# Fitting a nanobody to the strands and loops of a bacterial lectin

The target, a lectin from Pseudomonadota, posed a mixed chemical problem. Aromatic and aliphatic side chains lay among acidic ones on its strands and loops, so a binder had to cover nonpolar surface while accommodating charges and exposed backbone groups.

Target sequence: MTNTLTPGQSLSKTQSIRSNNNGYELVLQEDGNLVLYRTIDMKALWASGTNGKAASRVIMQGDGNLVLYGYENHCSNPLWSSNTADHPSSYLILQDDGNLVIYYPKDPTWSSNTAS

Starting nanobody (VHH): QVQLQESGGGLVQAGGSLRLSCAASERISSDYVIGWFRQGPGKEREFAAAIRWGGYRAYYADSVKGRFTISRDNDKNTVYLQMNSLKPDDTAVYYCAAMRLEVGYSATDENDYDYWGQGTQVTVSS

Folding the sequences together gives this model.
């Protein structure tokens, strides 16, 4: 069980990621809702609110947007997103403190200064 | 509206086993949790076990962990509680309950459950 979604990775219905300490789980449910659970008592901590929608998958996109897509009438359509586009190579992590976070890679720490 | 019916209770000697059933009147949606609660003589009702319908996750109270196993049969709309290594302290009326899992709700909090069965008596003799 992994605790991240890196660029291009996705969850289909019934799939999940867990924190490394197994204390938290993010699951895309059969009902189309994306839900963060605390596992000790199964308390729902956060949800996308997309229950009852025709969800297909949630994907950590290369542009930094985490998007829950539906599929109807041969068309893929967004149902929910983190609204974090324009942050290339961001990744999603479910932390051991129960926080669900998208991190944008840090600013450069060194450069050859060779851009023209 | 979900209606729940427990069965399988009875008298058993300590160390024995029983299997309880909880049949739902209609198909249970994936956002439901089915739980078992129990109330011993002169005691408050307490959580025993729960299973998430969508995803098959199970959770147990510490007092029954390792001895009780909750499971589901999707085709029969039924949840089972297999109770092994029973002790006199397990004597109680066992209730099946269902809740729609929402943000802020917990499977161990009886007040978050909307639908309840009538209960089935389990008596464990020493």
């Amino acid at each position: 069980m992994t605790n991240t979604l890196t660029p291009g990775q996705s969850l289909s219905k019934t799939q999940s990621i867990r924190s490394n300490n197994n204390g938290y789980e993010l699951v895309l449910q059969e009902d189309g809702n994306l839900v963060l659970y605390r596992t000790i008592d199964m308390k729902a901590l956060w949800a996308s609110g997309t229950n009852g929608k025709a969800a297909s998958r949630v994907i950590m996109q290369g542009d930094g947007n985490l998007v829950l897509y539906g599929y109807e009438n041969h068309c893929s359509n967004p149902l929910w997103s983190s609204n974090t586009a324009d942050h290339p190579s961001s990744y999603l992590i479910l932390q051991d403190d129960g926080n669900l976070v998208i991190y944008y890679p840090k600013d450069p720490t060194w450069s050859s200064n060779t851009a023209s | 509206q979900v209606q729940l019916q427990e069965s399988g209770g009875g008298l058993v000697q300590a160390g024995g086993s029983l299997r309880l059933s909880c049949a739902a009147s209609e198909r249970i949606s994936s956002d439901y949790v089915i739980g078992w609660f129990r109330q011993g003589p002169g005691k408050e009702r307490e959580f025993a076990a729960a299973i998430r319908w969508g995803g098959y996750r199970a959770y147990y109270a510490d007092s029954v962990k390792g001895r009780f196993t909750i499971s589901r049969d999707n085709d029969k709309n039924t949840v089972y509680l297999q109770m092994n290594s029973l002790k006199p302290d397990d004597t109680a009326v066992y209730y099946c309950a269902a809740m729609r899992l929402e943000v802020g709700y917990s499977a161990t909090d009886e007040n978050d459950y909307d639908y309840w069965g009538q209960g089935t008596q389990v008596t464990v003799s020493s």

All structures were modelled rather than measured, and computation alone judged whether a mutation helped, hurt or preserved binding. Numbering is sequential along each chain, with no antibody scheme applied. Every mutation was made in the binder, on the best design so far.

## 1. Gly104→Ser

Consider Gly104→Ser, which was predicted to worsen binding sharply. In the starting design, this CDR3 glycine formed a backbone-to-backbone hydrogen bond with target Ala44. With serine, no reliable binding arrangement emerged, suggesting that the position lacked room for a side chain or needed glycine's conformational freedom.

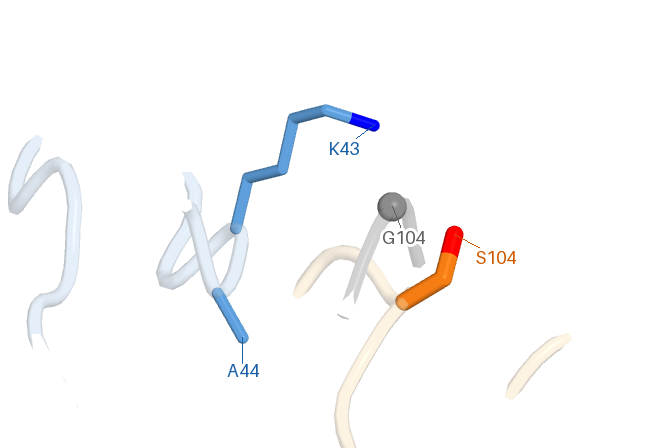
Gly104→Ser near target Lys43 and Ala44, with the old side chain gray, the new one orange and target residues blue. Each close-up shows one of several predicted models, with close polar atoms joined by dashes; some don't hold up in repeat predictions, and the text doesn't count them.

## 2. Tyr59→His/Val103→Ile

For Tyr59→His/Val103→Ile, the computed verdict was stabilizing, and both mutations were kept. In CDR3, Val103 had rested against target Trp46, while the longer isoleucine also reached Ala44 and Leu45, plausibly filling that nonpolar patch better. In CDR2, His59 preserved tyrosine's hydrogen bond to the backbone of target Ile40 but gave up packing against Met42. Neither mutation was tested alone.

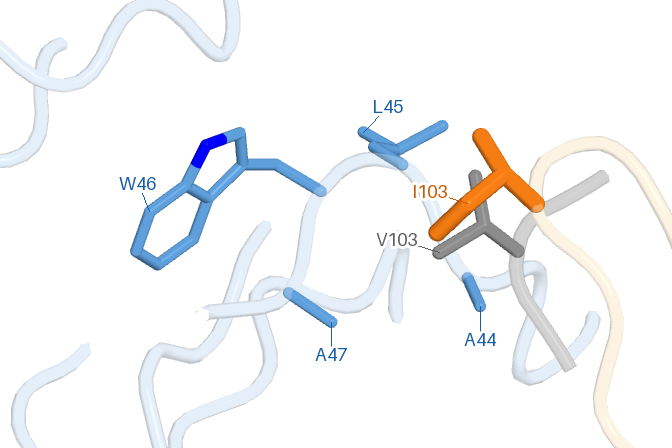
Val103→Ile beside target Ala44, Leu45, Trp46 and Ala47.

## 3. Ser30→Pro/Tyr56→Asn/Ser106→Thr

With Ser30→Pro/Tyr56→Asn/Ser106→Thr in place, the modelled binder appeared to match the best design so far, and was not adopted. Thr106 kept serine's hydrogen bond to the backbone of target Asp41 but lost the one to its side chain. Pro30 lay against target Thr14 and Glu30 instead of Asp31, and Asn56 made no lasting contact. The binder shifted, gaining a salt bridge from its Arg27 to target Glu30 while losing hydrogen bonds to target Gln29 and Asp31, perhaps an even trade.

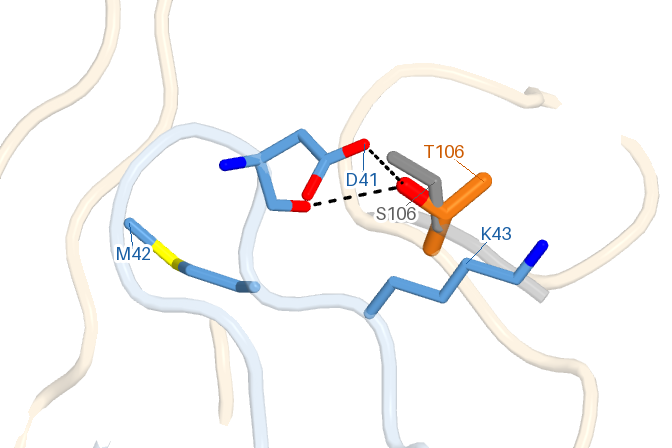
Ser106→Thr beside target Asp41, Met42 and Lys43.

## 4. Val33→Ala/Tyr105→Phe

Val33→Ala/Tyr105→Phe was predicted to be unfavorable for binding. Shortening Val33 in CDR1 removed most of its contact with target Met42, and Phe105 lacked tyrosine's backbone hydrogen bond to target Ala44. The deleted hydroxyl had not formed that bond, so an indirect shift of the loop seemed likely. Either mutation could have been responsible.

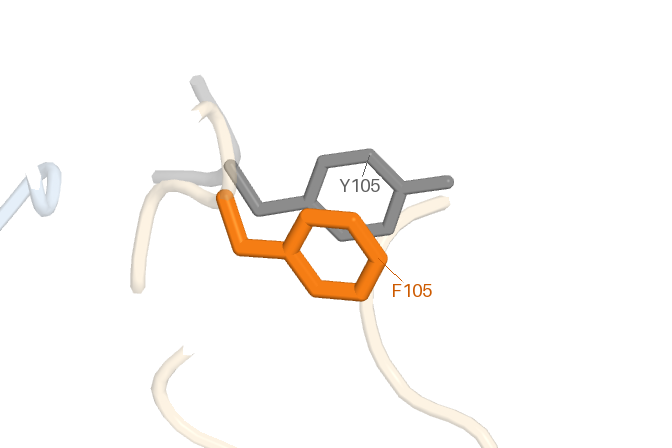
Tyr105→Phe, with no target residue near enough to be drawn.

## 5. Gly104→Ile

Owing to Gly104→Ile, the modelled complex weakened greatly. Where glycine had paired with the backbone of target Ala44, branched isoleucine left no credible docking. Polar and nonpolar replacements had now fared alike, pointing to geometry as the likely constraint.

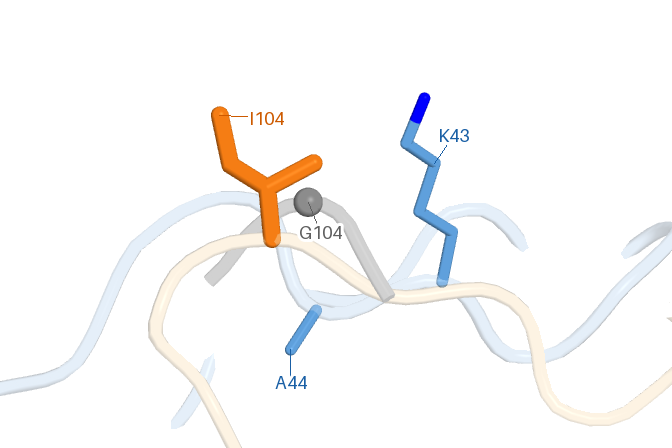
Gly104→Ile, overlaid on the earlier design's pose, near target Lys43 and Ala44.

## 6. Glu102→Phe/Gly104→Ile

When Glu102→Phe/Gly104→Ile was tested, its predicted binding came out far behind the best design so far. Glu102 had only grazed target Ala44, and the variant could not be placed reliably. Ile104 alone had done the same, so this showed only that phenylalanine offered no rescue.

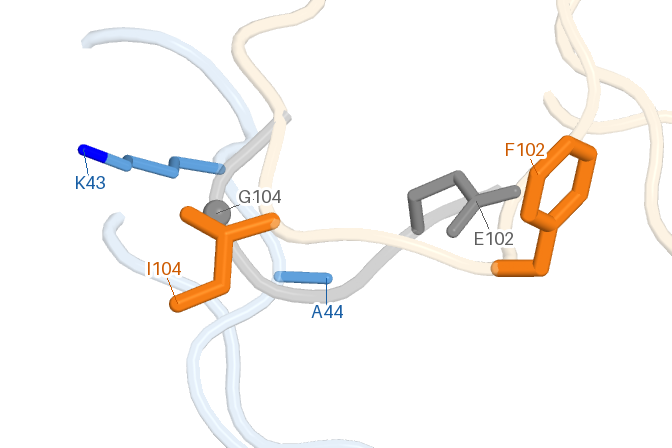
Glu102→Phe/Gly104→Ile, overlaid on the earlier design's pose, near target Lys43 and Ala44.

## 7. Gly55→Lys/Glu102→Phe/Thr108→His

Consider Gly55→Lys/Glu102→Phe/Thr108→His, which was expected to worsen binding severely. Gly55 had brushed target Glu30, and Thr108 had rested on target Asp41. Although Gly104 remained, no dependable complex was found. Added bulk in CDR2 or CDR3 may have interfered, but no single cause could be identified.

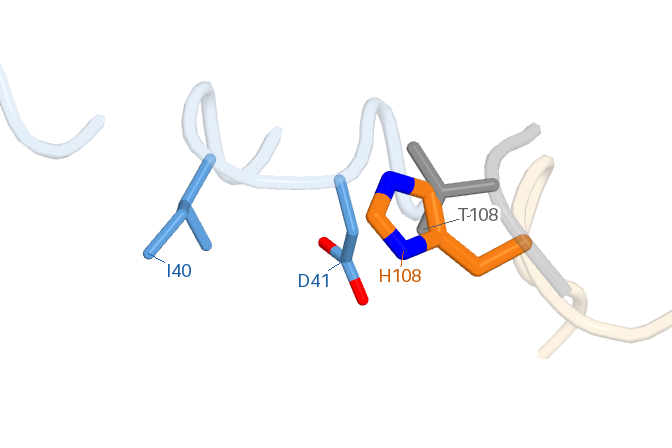
Thr108→His beside target Ile40 and Asp41.

## 8. Tyr56→Leu/Gly104→Val/Tyr105→Gln

For Tyr56→Leu/Gly104→Val/Tyr105→Gln, the computed verdict was strongly destabilizing. Tyr56 had been marginal, but the other two residues had both hydrogen-bonded to the backbone of target Ala44. The variant found no convincing orientation. Earlier results made Val104 the main suspect, though it was not isolated.

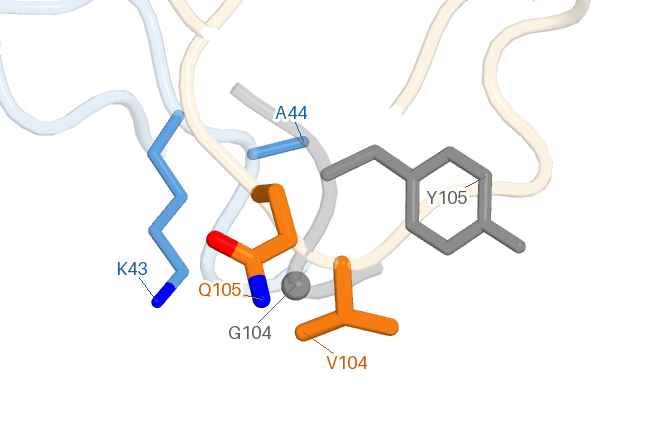
Gly104→Val/Tyr105→Gln, overlaid on the earlier design's pose, near target Lys43 and Ala44.

## 9. Leu101→Ala/Tyr105→Trp/Ser106→Arg

With Leu101→Ala/Tyr105→Trp/Ser106→Arg in place, the modelled binder fell far short of the best design so far. The original residues had supplied packing against target Tyr37, backbone pairing with Ala44 and hydrogen bonds to Asp41, respectively. Arginine might in principle have complemented that aspartate, but no trustworthy arrangement emerged, perhaps because so much of CDR3 changed shape at once.

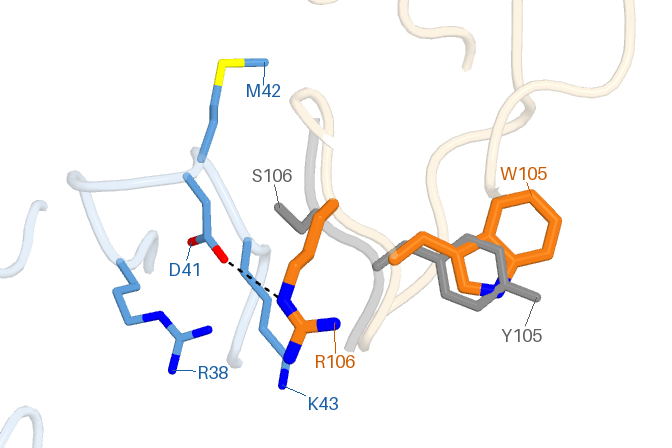
Tyr105→Trp/Ser106→Arg near target Arg38, Asp41, Met42 and Lys43.

## 10. Arg52→Ile

Arg52→Ile was predicted to be favorable for binding and was carried forward. This CDR2 arginine had hydrogen-bonded to target Gln29 and Tyr37 and leaned on Tyr37 and Met42. Isoleucine kept only the Tyr37 packing. Elsewhere, binder Arg57 gained contact with target Val27 and binder Ser30 bonded to target Asp31, while two other contacts with Met42 lapsed. Partly burying a charge here may have cost more than its hydrogen bonds repaid.

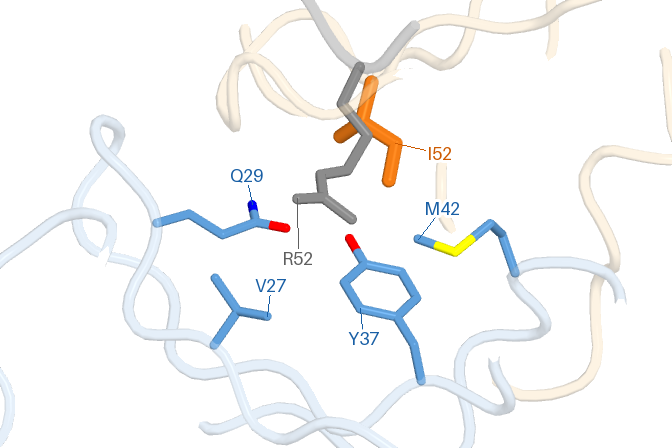
Arg52→Ile among target Val27, Gln29, Tyr37 and Met42.

## 11. Leu101→Gly

Owing to Leu101→Gly, the modelled complex weakened. Leucine had covered target Tyr37 and Ala44, whereas glycine made no persistent contact, and binder Ser106 also lost touch with target Lys43. Removing the side chain probably exposed nonpolar surface and loosened CDR3.

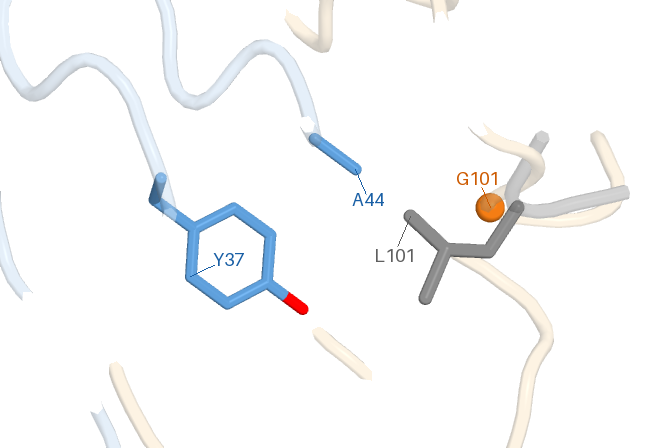
Leu101→Gly near target Tyr37 and Ala44.

## 12. Gly54→His/Thr108→Asp

When Gly54→His/Thr108→Asp was tested, it came out far behind in predicted binding. His54 still touched target Asp31 but lost glycine's backbone hydrogen bond to it. Asp108 sat against target Asp41 as threonine had, now bringing like charges together. Both were plausible penalties.

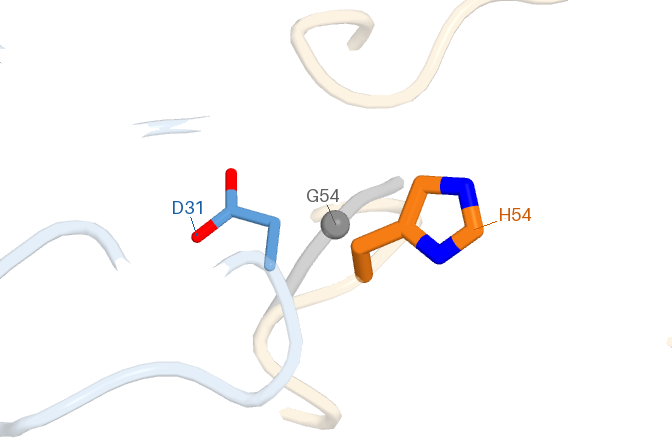
Gly54→His beside target Asp31.

## 13. Gly54→Lys/Gly55→Glu/Thr108→Ile

Consider Gly54→Lys/Gly55→Glu/Thr108→Ile, which was predicted to worsen binding greatly. Lys54 also lost the backbone bond to target Asp31. Glu55 gained contact with target Gln29 and a hydrogen bond to the Glu30 backbone, but placed its negative charge near Asp31. Ile108 retained threonine's contact with target Asp41. The CDR2 glycines may have been what let that loop approach closely.

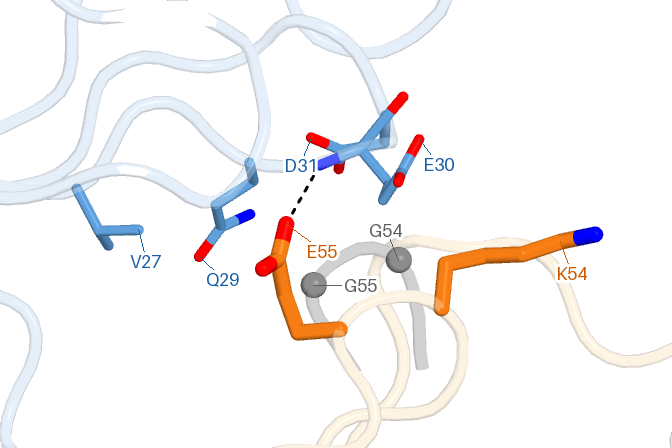
Gly54→Lys/Gly55→Glu near target Val27, Gln29, Glu30 and Asp31.

## 14. Tyr56→Pro

For Tyr56→Pro, the computed verdict was stabilizing, and the proline was retained. Tyrosine had by then no consistent target contact, and proline only skimmed target Glu30. However, neighboring Gly55 gained a backbone hydrogen bond to Glu30. Proline restricts backbone rotation, so it may have held CDR2 in a suitable shape.

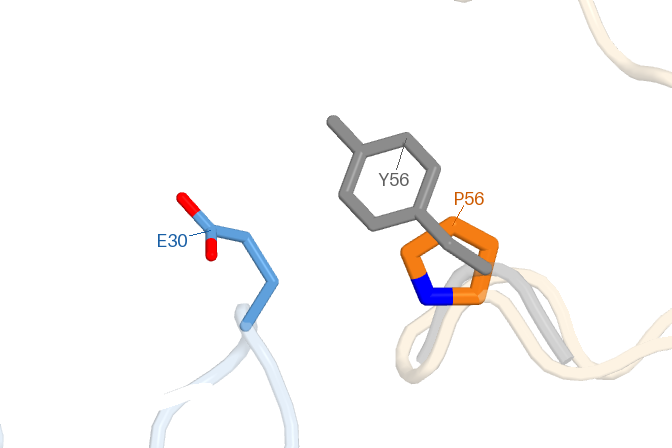
Tyr56→Pro near target Glu30.

## 15. Ile28→Thr

With Ile28→Thr in place, the modelled binder appeared to underperform the best design so far. Neither residue at this CDR1 position engaged the target steadily. Binder Gly55 lost its bond to target Glu30 and binder Ile103 its contact with target Ala44, but how the mutation reached them was unclear.

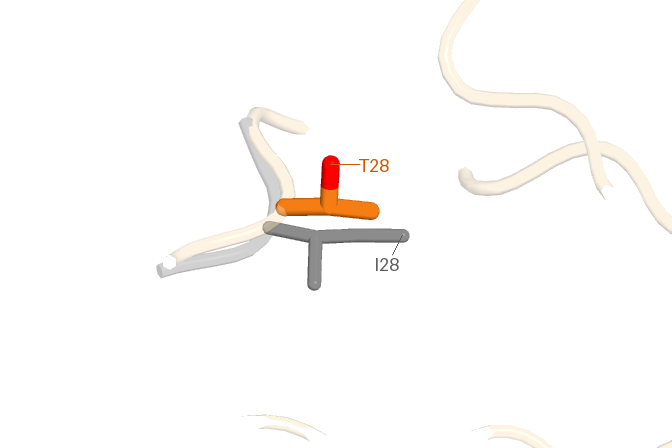
Ile28→Thr, with no target residue within drawing range.

## 16. Asp31→Asn/Arg100→Lys

Asp31→Asn/Arg100→Lys was predicted to be neutral for binding and was set aside. Binder residue 31 only brushed target Asn51, charged or not, and residue 100 stayed off the interface. Binder Ile103 lost contact with target Ala44 without evident cost. Conservative mutations at the periphery seemed tolerated.

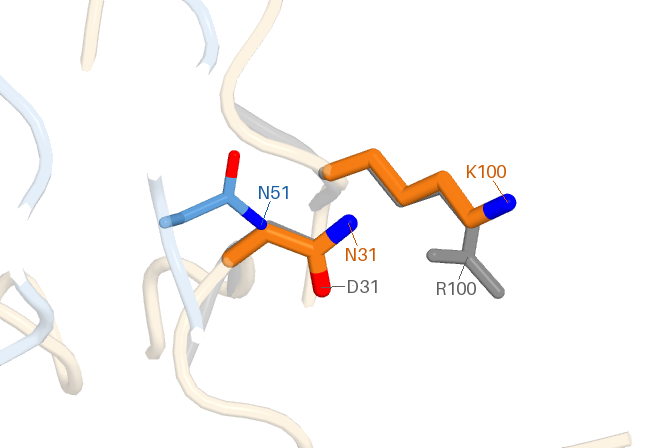
Asp31→Asn/Arg100→Lys, with target Asn51 drawn.

## 17. Ile28→Thr/Asp31→Asn/Asp112→Tyr

Owing to Ile28→Thr/Asp31→Asn/Asp112→Tyr, the modelled complex strengthened, and all three were kept. Positions 28 and 112 had no steady target contact before or after, and Asn31 still just grazed target Asn51. Elsewhere, binder Pro56 settled against target Glu30, and framework Arg72 formed a salt bridge with it. Removing two negative charges might have suited this acidic site, but direct contacts did not explain the gain. Thr28 had been unfavorable alone, so context evidently mattered.

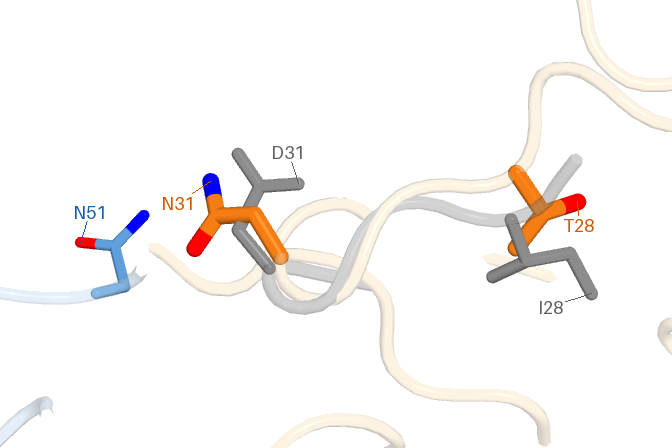
Ile28→Thr/Asp31→Asn, with target Asn51 drawn.

## 18. Arg57→Lys

When Arg57→Lys was tested, its predicted binding came out level with the best design so far, and arginine stayed. Lysine preserved the salt bridge to target Glu25, lost the Ser16 hydrogen bond, traded Val27 packing for Met42 and approached the like-charged target Arg18. The shared positive charge was probably what counted most.

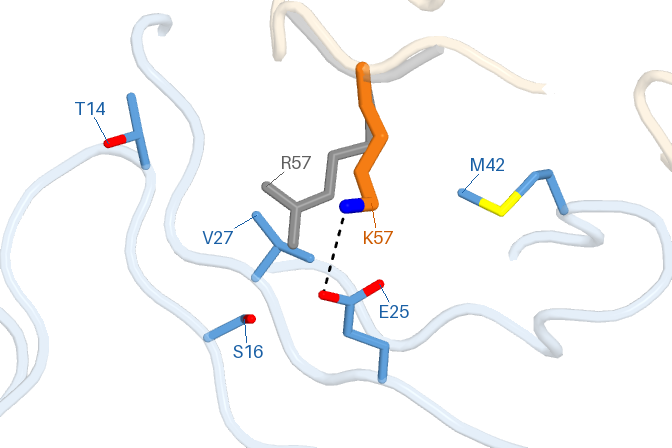
Arg57→Lys among target Thr14, Ser16, Glu25, Val27 and Met42.

## The resulting design

Variant 17 was the best overall, with a confidently modelled interface and predicted binding far better than the start's. It carried Ile28→Thr/Asp31→Asn/Arg52→Ile/Tyr56→Pro/Tyr59→His/Val103→Ile/Asp112→Tyr.

Final sequence: QVQLQESGGGLVQAGGSLRLSCAASERTSSNYVIGWFRQGPGKEREFAAAIIWGGPRAHYADSVKGRFTISRDNDKNTVYLQMNSLKPDDTAVYYCAAMRLEIGYSATDENYYDYWGQGTQVTVSS

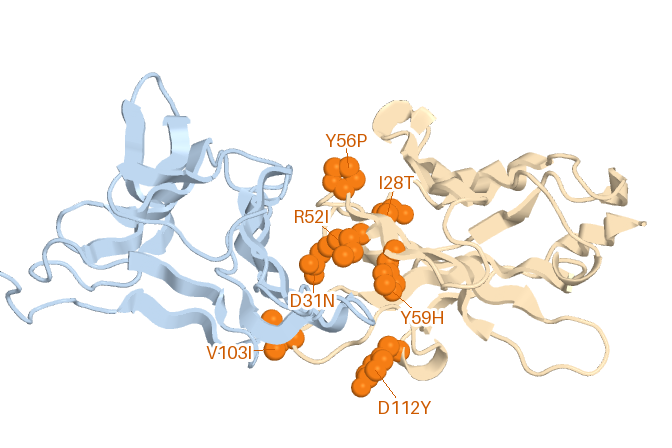
The whole final complex, with the target pale blue, the binder pale orange and side chains that differ from the start as orange spheres.

## What this target wants

The predictions favored a CDR3 whose residues 104 to 107 lay along target Asp41 to Ala44, held largely by backbone hydrogen bonds. Glycine was the only residue that worked at binder position 104, and small polar Ser106 and Thr108 accommodated target Asp41. Aliphatic side chains suited the nonpolar surface: binder Ile52 and Leu101 on target Tyr37, and binder Ile103 across target Ala44, Leu45 and Trp46.

In CDR2, the models favored Gly54 and Gly55, followed by Pro56, against target Glu30 and Asp31. They also favored a positive side chain at 57 for target Glu25 and a hydrogen-bond donor at 59 for the target Ile40 backbone, with framework Arg72 meeting target Glu30.

The clearest things to avoid were a side chain at binder position 104 and the loss of one at 101. Replacing the CDR2 glycines, altering Tyr105 and placing acids near target Asp31 or Asp41 also accompanied poorer predicted binding, though only in combination with other mutations.